Side-chain swaps in a nanobody designed against TM1040_0449

The starting design is a 115-residue nanobody (VHH) modelled against the UPF0102 protein TM1040_0449 from Ruegeria sp., which it meets with both its CDR loops and its framework. Every structure and effect described here rests on computational prediction rather than measurement.

Target sequence: MTQDARARGQNAHFAGAAAEEIAIRAYLARGLTLVKSRWRGPHGEIDLILRDGETVIFAEVKSSTTRDKAAARIKPAQMQRVFNSAGAFLEGEPLGQLTPARLDVVLVWGAGEVEIIENAYGHG

Starting nanobody sequence: QLQLVESGGGLVQAGGSMRLSCAASRNISNDIMGWHRQAPGKQRELVAKIEGGTIISADSVKGRFTISRDNTKNTVYLQMNSLKVEDTAVYYCAARHLDSLGSYWGQGTQVTVSS

Modelled complex:
Amino acid sequence: MTQDARARGQNAHFAGAAAEEIAIRAYLARGLTLVKSRWRGPHGEIDLILRDGETVIFAEVKSSTTRDKAAARIKPAQMQRVFNSAGAFLEGEPLGQLTPARLDVVLVWGAGEVEIIENAYGHG
Amino acid sequence: QLQLVESGGGLVQAGGSMRLSCAASRNISNDIMGWHRQAPGKQRELVAKIEGGTIISADSVKGRFTISRDNTKNTVYLQMNSLKVEDTAVYYCAARHLDSLGSYWGQGTQVTVSS
């Protein structure tokens, strides 16, 4: 293994954790509260679960050096698995499957620039 | 988009009956439909829901409340029998398409049960 490959592995690890923290802070600044992070659902892991009143927000964080590269990491199959795990999470909520909810994608790039794409997956 | 409009609420004596209706602005055959309620000072809670042919009701209303759906009229009903003062609440109709996480909610209709 070359030094460059090892460095990329370490940089990817730190960028992921730092990107999630940036995303959390962006939601907190909007008045949302964090419920869980890195929740292991039955259909896949969800990066962030937040609440805005009765509404539950599921968020996937994508990061890269630029906005466009971060957006390119959005994979339909992964988003479908997150959607399915989100449904399972909602079964435990007081309003069940009818809990108001959405699935967001958070793009993080550069020196910590952030964009929240609300309702980035799902119908209605 | 989906609009939901509840009707049929009002004042009723304990032991009485009342039927709530929820008119939907589109076909609801592929939606989970539900009735929820919020009593003063309480959190909103599920009363009954219908998904396809499966009905789930809260324990507090089992045997007394019946949810039903008429897909040809895009309407969901809640038949409430043997009403108790504890059933006093604003009743909300809710819908979620099976392929979506987003839900739609009506404005609510007040049900007041007097002793």
């Amino acid at each position: 293994m070359t030094q460059d490959a090892r460095a990329r592995g370490q940089n990817a690890h730190f960028a992921g954790a730092a990107a999630e923290e940036i995303a959390i802070r962006a939601y907190l600044a909007r008045g949302l509260t964090l419920v869980k992070s890195r929740w292991r659902g039955p259909h896949g892991e969800i990066d962030l679960i937040l609440r805005d009143g009765e509404t539950v927000i599921f968020a996937e964080v994508k990061s890269s050096t630029t906005r466009d590269k971060a957006a390119a990491r959005i994979k339909p199959a992964q988003m479908q698995r997150v959607f399915n795990s989100a449904g399972a999470f909602l079964e435990g909520e007081p309003l069940g499957q009818l809990t108001p909810a959405r699935l967001d994608v958070v793009l993080v790039w550069g020196a910590g620039e952030v964009e929240i794409i609300e309702n980035a997956y799902g119908h209605g | 988009q989906l609009q939901l409009v509840e009707s049929g609420g009002g004042l009723v004596q304990a032991g009485g009956s009342m039927r709530l209706s929820c008119a939907a602005s589109r076909n609801i055959s592929n939606d989970i439909m539900g009735w929820h309620r919020q009593a003063p000072g309480k959190q909103r809670e599920l009363v009954a829901k219908i998904e396809g042919g499966t009905i789930i009701s809260a324990d507090s209303v089992k045997g007394r409340f019946t949810i039903s759906r008429d897909n040809t009229k895009n309407t969901v009903y809640l038949q409430m029998n043997s009403l108790k003062v504890e059933d006093t609440a604003v009743y909300y109709c809710a819908a979620r398409h099976l392929d979506s996480l987003g839900s739609y909610w009506g404005q609510g209709t007040q049900v007041t049960v007097s002793s």

Numbering is sequential along each chain and follows no antibody scheme. Binder I32, H36, A94 and W105 surround L98 in a target loop, while binder K49, R96 and S103 hydrogen-bond to that loop at Q97 or L98. In CDR3, binder L101 lies against a hydrophobic patch of target F58, F83, A86 and A101, and binder D99 and S100 hydrogen-bond to the backbone of target H123. Framework residue R44 forms a salt bridge with target E54. Each candidate is built from and compared with the parent, meaning the best design so far.

1. The swaps G34A and A94D together reduce predicted binding. In the parent, binder A94 in CDR3 rests against target L98, and G34 in CDR1 grazes it. The candidate cannot be placed reliably on the target. Burying a carboxylate beside a leucine is a plausible cost, although the added methyl at 34 may contribute. The starting design remains the parent.

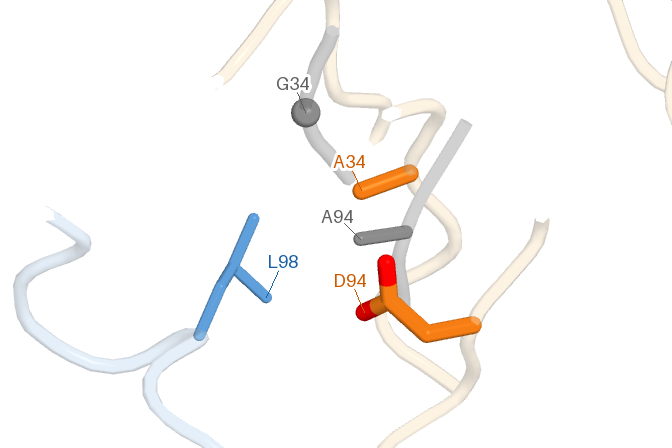
A94D and G34A near target L98, with old side chains gray, new ones orange and target residues blue. Only one of the repeated predictions is pictured each time, with dashes for its possible hydrogen bonds; a bond that most other predictions lack is treated as absent in the text.

2. Combining G102F with S103H is predicted to be harmful. Binder S103 hydrogen-bonds to the backbone of target L98, and its CDR3 neighbor G102 lightly contacts target A101. With both replaced, the binding position is uncertain. Two rings may be too bulky where small residues let CDR3 approach the target backbone.

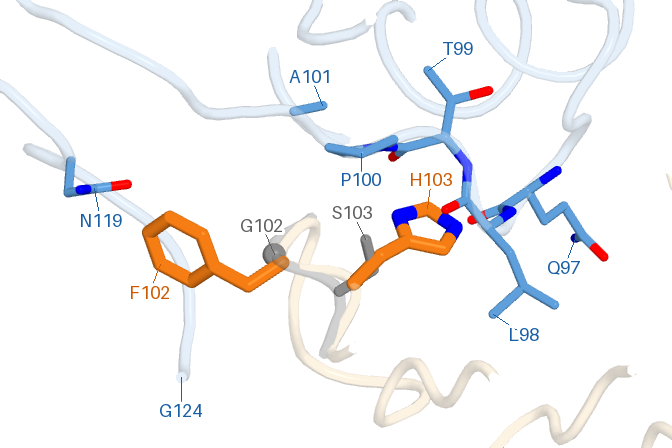
S103H and G102F laid onto the parent's pose, near target L98, P100 and A101.

3. With I32T and D99N, predicted binding is reduced. Binder I32 in CDR1 sits against target Q97 and L98, while binder D99 shares a backbone hydrogen bond with target H123. No dependable arrangement emerges for the candidate. Threonine offers less nonpolar surface than isoleucine, which could matter, but its effect cannot be separated from that of D99N.

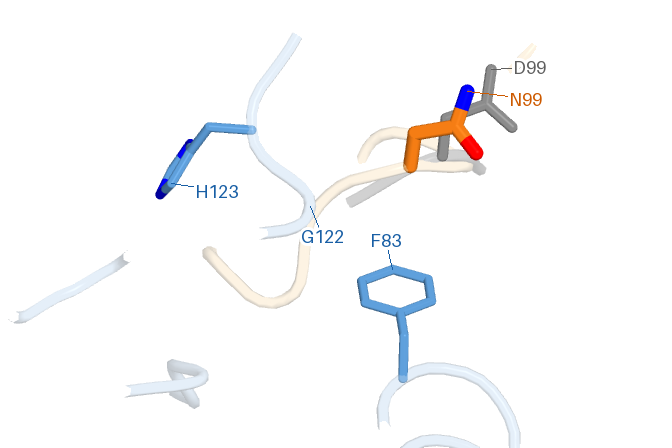
D99N beside target F83, G122 and H123.

4. The CDR3 swaps S100H and L101S lower predicted binding. The parent uses S100 to contact target H123 and L101 to cover the patch around target F58 and F83. The new contacts are unresolved, but a small, polar serine would probably leave that hydrophobic surface poorly covered. Histidine at 100 may carry its own cost.

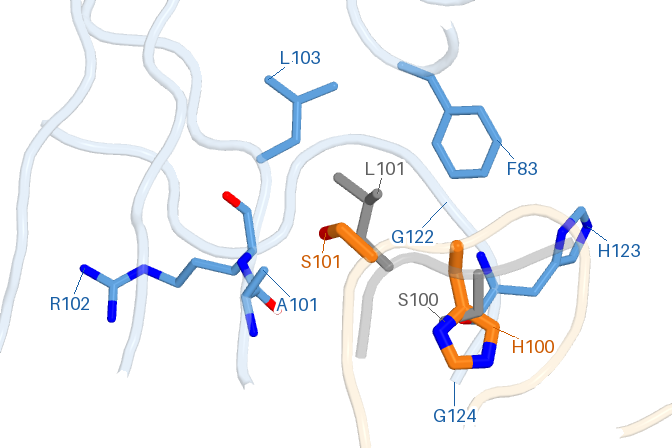
L101S and S100H laid onto the parent's pose, near target F83, A101 and H123.

5. G34W with L101W is predicted to be harmful. These swaps put the largest side chain both beside target L98 and in the patch that binder L101 occupies, and the resulting complex is uncertain. Tryptophan is hydrophobic like both surfaces, so crowding at either site is a reasonable inference.

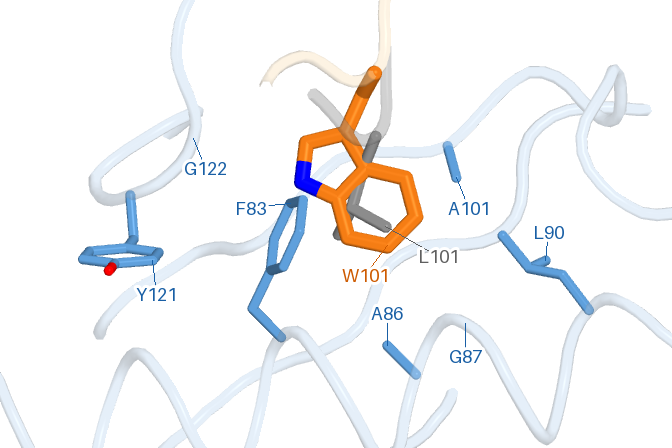
L101W among target F83, A86, L90 and A101.

6. Pairing E51D with S103R reduces predicted binding. Binder E51 in CDR2 only skims target Q97, whereas binder S103 hydrogen-bonds to the target L98 backbone. The candidate has no trustworthy placement. A long, charged arginine may be unable to reproduce serine's close approach, though the shorter acid at 51 is not ruled out.

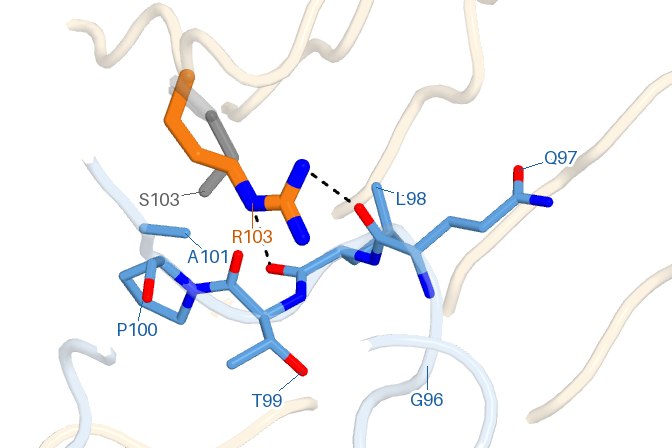
S103R alongside target residues G96 through A101.

7. When I32R and K49G are introduced, predicted binding falls. In the parent, I32 leans on target Q97 and L98, and K49 in CDR2 hydrogen-bonds to that same glutamine. The candidate's contacts cannot be assigned. Glycine has no side chain to supply the bond, and arginine would bring charge near the target leucine, so either swap could be responsible.

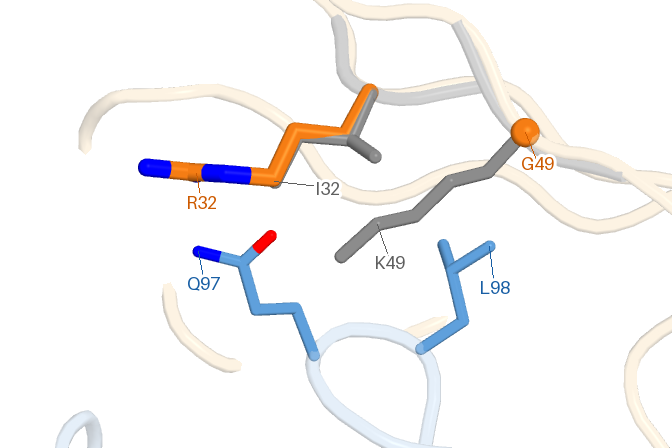
I32R and K49G laid onto the parent's pose, with target Q97 and L98.

8. G34Y and S100F are jointly predicted to be harmful. Aromatic rings replace a glycine at the edge of target L98 and a serine bonded to the target H123 backbone, and the model settles on no clear complex. Crowding at binder position 34 and loss of the hydroxyl at 100 are both possible causes.

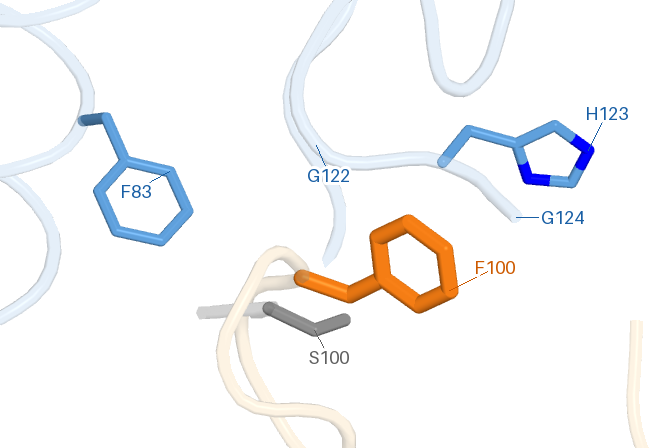
S100F near target F83, G122, H123 and G124.

9. A95V combined with L101W reduces predicted binding. Binder A95 has only marginal contact with target L98, while binder L101 sits in the hydrophobic patch. Placement is again unreliable. The resemblance to candidate 5 suggests that tryptophan fits the patch poorly, although a second swap accompanies it each time.

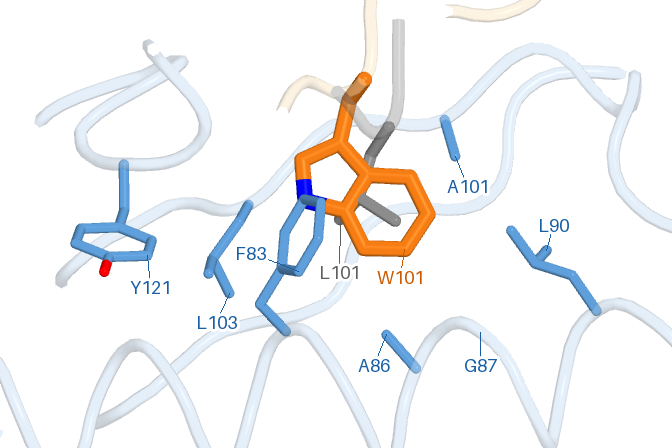
L101W with target F83, A86, L90 and L103.

10. With G53T and D99T, predicted binding is essentially unchanged. Binder position 53 in CDR2 makes no persistent contact before or after. Binder T99 loses the backbone hydrogen bond to target H123 and only brushes target F83, G122 and H123. Packing also lapses between binder H36 and target L95, and between binder R96 and target Q97. These contacts seem dispensable here, but the starting design stays as the parent.

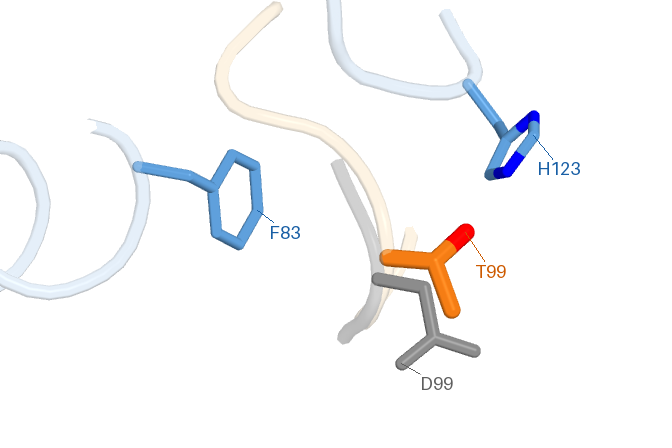
D99T near target F83 and H123.

11. D99S and G102T, both in CDR3, improve predicted binding. Binder S99 gives up the backbone bond to target H123 for light contact with target F83 and G122. Binder T102 keeps glycine's slight contact with target A101 and also grazes target N119, while binder R96 stops packing against target Q97. These contacts do not explain the gain, and neither swap can be credited alone. Both are carried forward in the new parent.

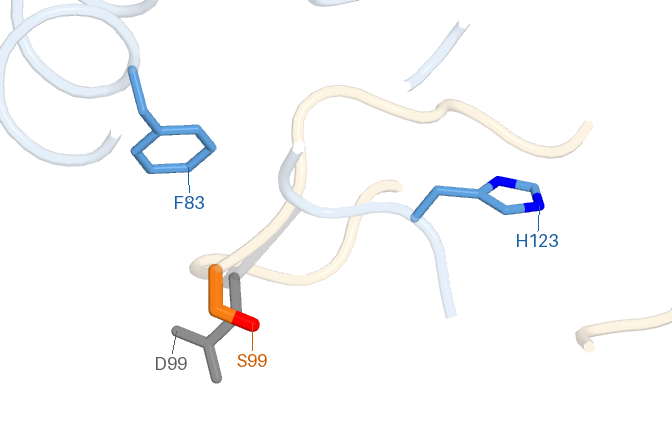
D99S near target F83 and H123.

12. K49R with L98E is predicted to be strongly helpful. Binder K49, which in this parent only skims target Q97 and L98, becomes an arginine that forms a salt bridge with target E91 and lies against Q97. The binder's own residue 98, in CDR3, grazes target F83 as either leucine or glutamate. Binder H36 gains a hydrogen bond to the target L95 backbone and binder R96 now rests on target L98, although binder W105 loses its packing with target P100. Arginine's longer reach and broad guanidinium group offer the likeliest explanation. Both swaps pass into the new parent.

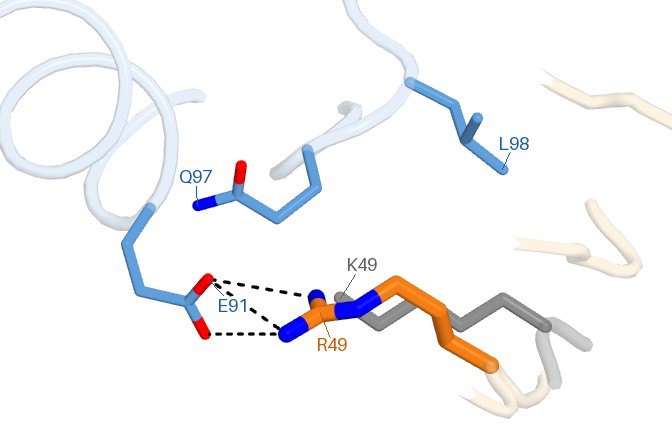
K49R with target E91, Q97 and L98.

13. S100V and L101V sharply reduce predicted binding. Binder V100 packs against target G122 and H123, where serine made only light contact with H123 and F83. Binder V101 keeps target F83 and R102 and adds a backbone bond to target G122, but loses leucine's contacts with target F58 and A101. At target L98, binder W105 gains a hydrogen bond to the backbone and binder R96 loses its packing. Valine may be too short to fill the patch, a loss the new bonds apparently do not offset.

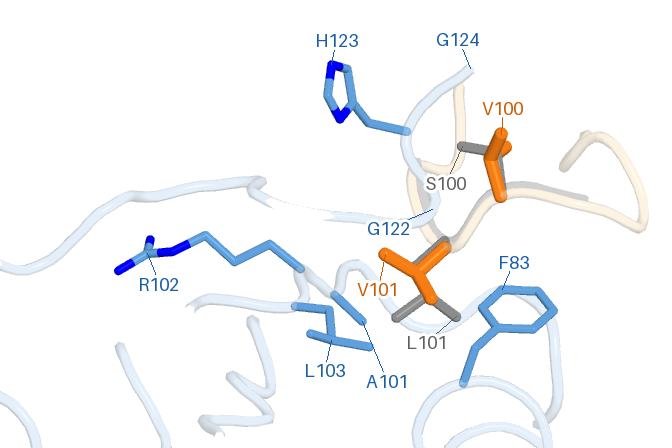
L101V and S100V near target F83, A101, R102, G122 and H123.

14. The pair R96Y and H97Y is predicted to be very harmful. Binder R96 hydrogen-bonds to both the backbone and side chain of target Q97 and lies against target L98, whereas its CDR3 neighbor H97 scarcely reaches target H123. The candidate cannot be positioned with confidence. Losing arginine's flexible set of hydrogen-bond donors is the more likely cause.

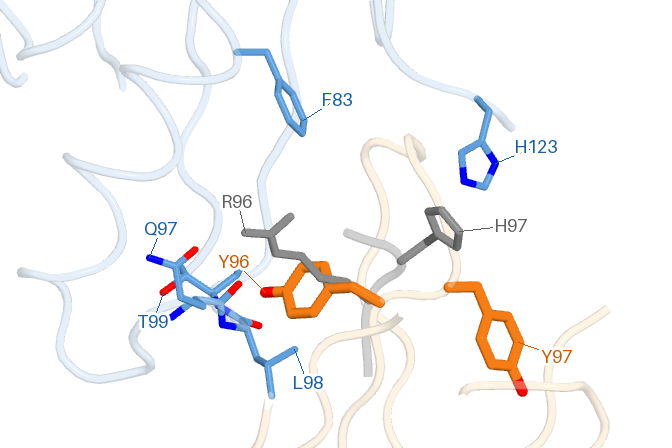
R96Y and H97Y laid onto the parent's pose, near target Q97, L98 and H123.

15. H97E together with L101V greatly reduces predicted binding. Binder H97 is peripheral, near target H123, while binder L101 contacts target F58, F83, A101 and R102. No reliable complex shows what replaces these contacts. The result agrees with candidate 13 in suggesting that valine underfills the patch, though the new negative charge may also matter.

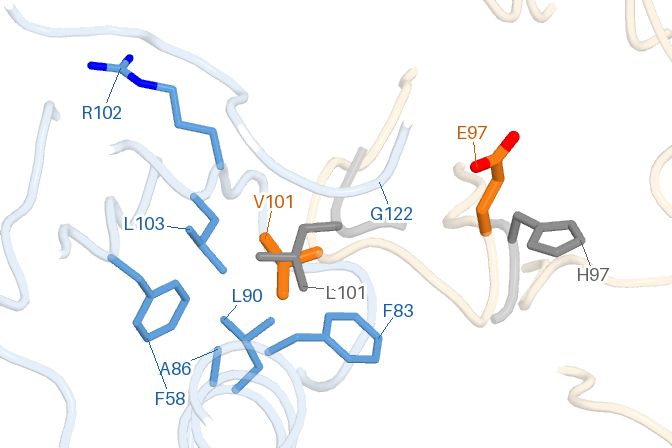
L101V and H97E with target F58, F83, A86 and R102.

16. With R49K and S57Y, predicted binding drops steeply. Lysine at binder position 49 loses the salt bridge to target E91 and only brushes Q97, while position 57, also in CDR2, has no lasting contact in either form. The bond from binder H36 to target L95 and the packing of binder R96 against target L98 disappear too. This undoes much of what candidate 12 gained even though binder E98 remains, which points to the arginine.

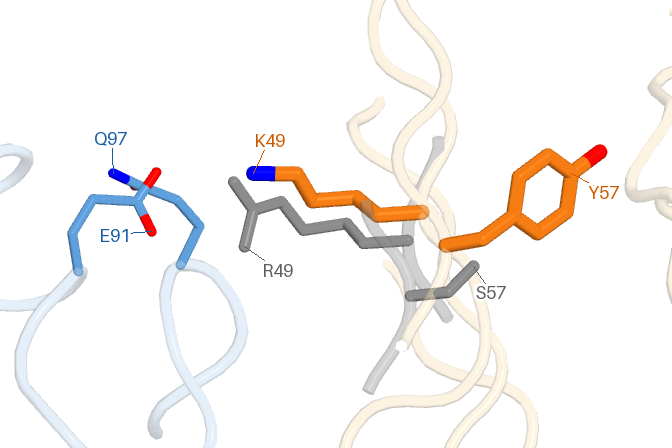
R49K and S57Y with target E91 and Q97.

17. R49S plus A95Y is predicted to be harmful. Binder S49 loses arginine's contacts with target E91 and Q97 and just reaches target L98, which binder position 95 grazes as either alanine or tyrosine. Binder R96 and W105 both cease to pack against that leucine. The missing salt bridge probably contributes, but the contacts do not explain why the penalty is milder than in candidate 16.

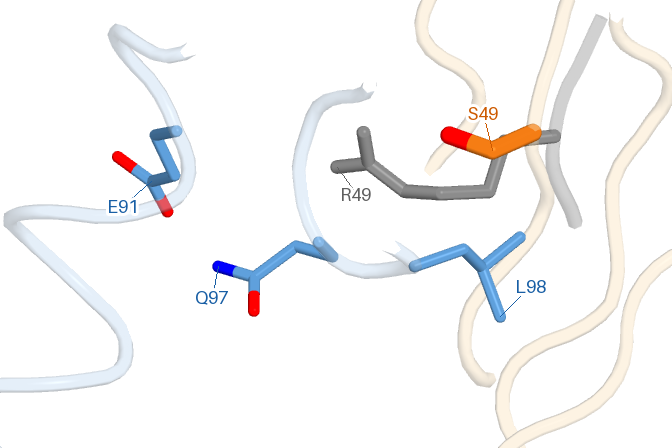
R49S near target E91, Q97 and L98.

18. R49K and S99T bring a large reduction in predicted binding. Lysine again fails to bridge to target E91. Binder T99 trades serine's packing against target H123 for glancing contacts with target F83, G122 and H123, while binder S100 now rests against that histidine. Since threonine at 99 appears harmless in candidate 10, the lysine is the stronger suspect.

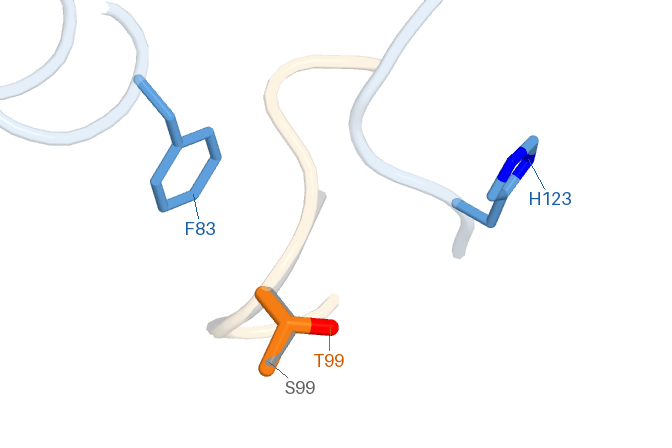
S99T beside target F83 and H123.

19. M33V with R49K is predicted to be highly harmful. Binder position 33 in CDR1 has only slight contact with target L98 as methionine or valine. The salt bridge to target E91 is lost, along with the same binder H36 and R96 contacts as in candidate 16, although binder L101 gains contact with target L103. The recurrence of a large loss with different partner swaps suggests that positive charge alone is insufficient at position 49.

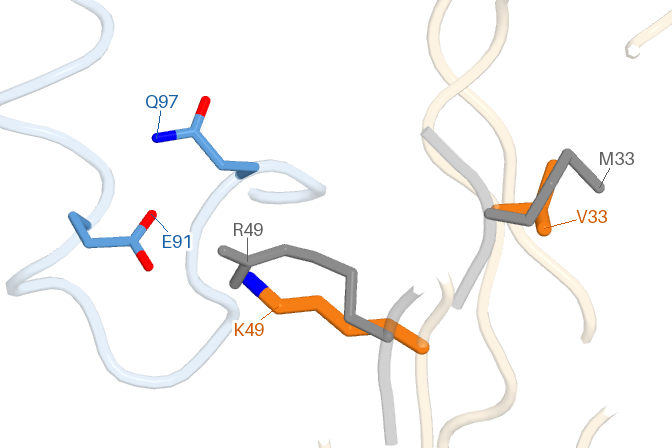
R49K and M33V with target E91 and Q97.

The best design overall is candidate 12, which carries K49R, L98E, D99S and G102T. Its predicted binding is greatly improved over the starting design, and its interface is modelled with confidence.

Final nanobody sequence: QLQLVESGGGLVQAGGSMRLSCAASRNISNDIMGWHRQAPGKQRELVARIEGGTIISADSVKGRFTISRDNTKNTVYLQMNSLKVEDTAVYYCAARHESSLTSYWGQGTQVTVSS

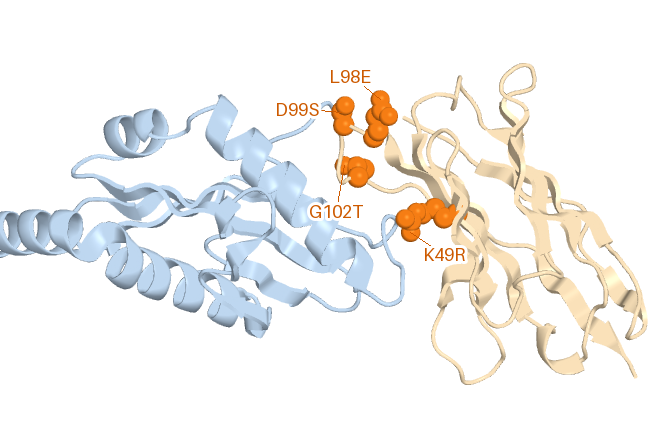
The whole final complex, with the target pale blue, the binder pale orange and side chains that differ from the start as orange spheres.

Against this target, the predictions favor a binder that engages three features. The first is target E91, in a helix, which is best met by arginine at binder position 49. Neither lysine nor serine forms the salt bridge. The second is the hydrophobic patch of target F58, F83 and A101, which suits leucine at binder position 101. Candidates with serine, valine or tryptophan there all fare worse, suggesting that size and shape matter alongside hydrophobicity. The third is the target loop bearing L95, Q97 and L98, which takes packing from binder I32, H36, A94 and W105 and hydrogen bonds from binder H36, R96 and S103.

The predictions also favor binder S99 and T102 as a pair, and keeping binder G34, A94 and S103 small. Because every swap is made alongside another, each single-position preference is an inference, best supported at 49 and 101. On that basis, the changes to avoid are added bulk or charge around target L98, replacement of binder R49 or R96, and any gain in hydrogen bonds that comes at the expense of covering the hydrophobic patch.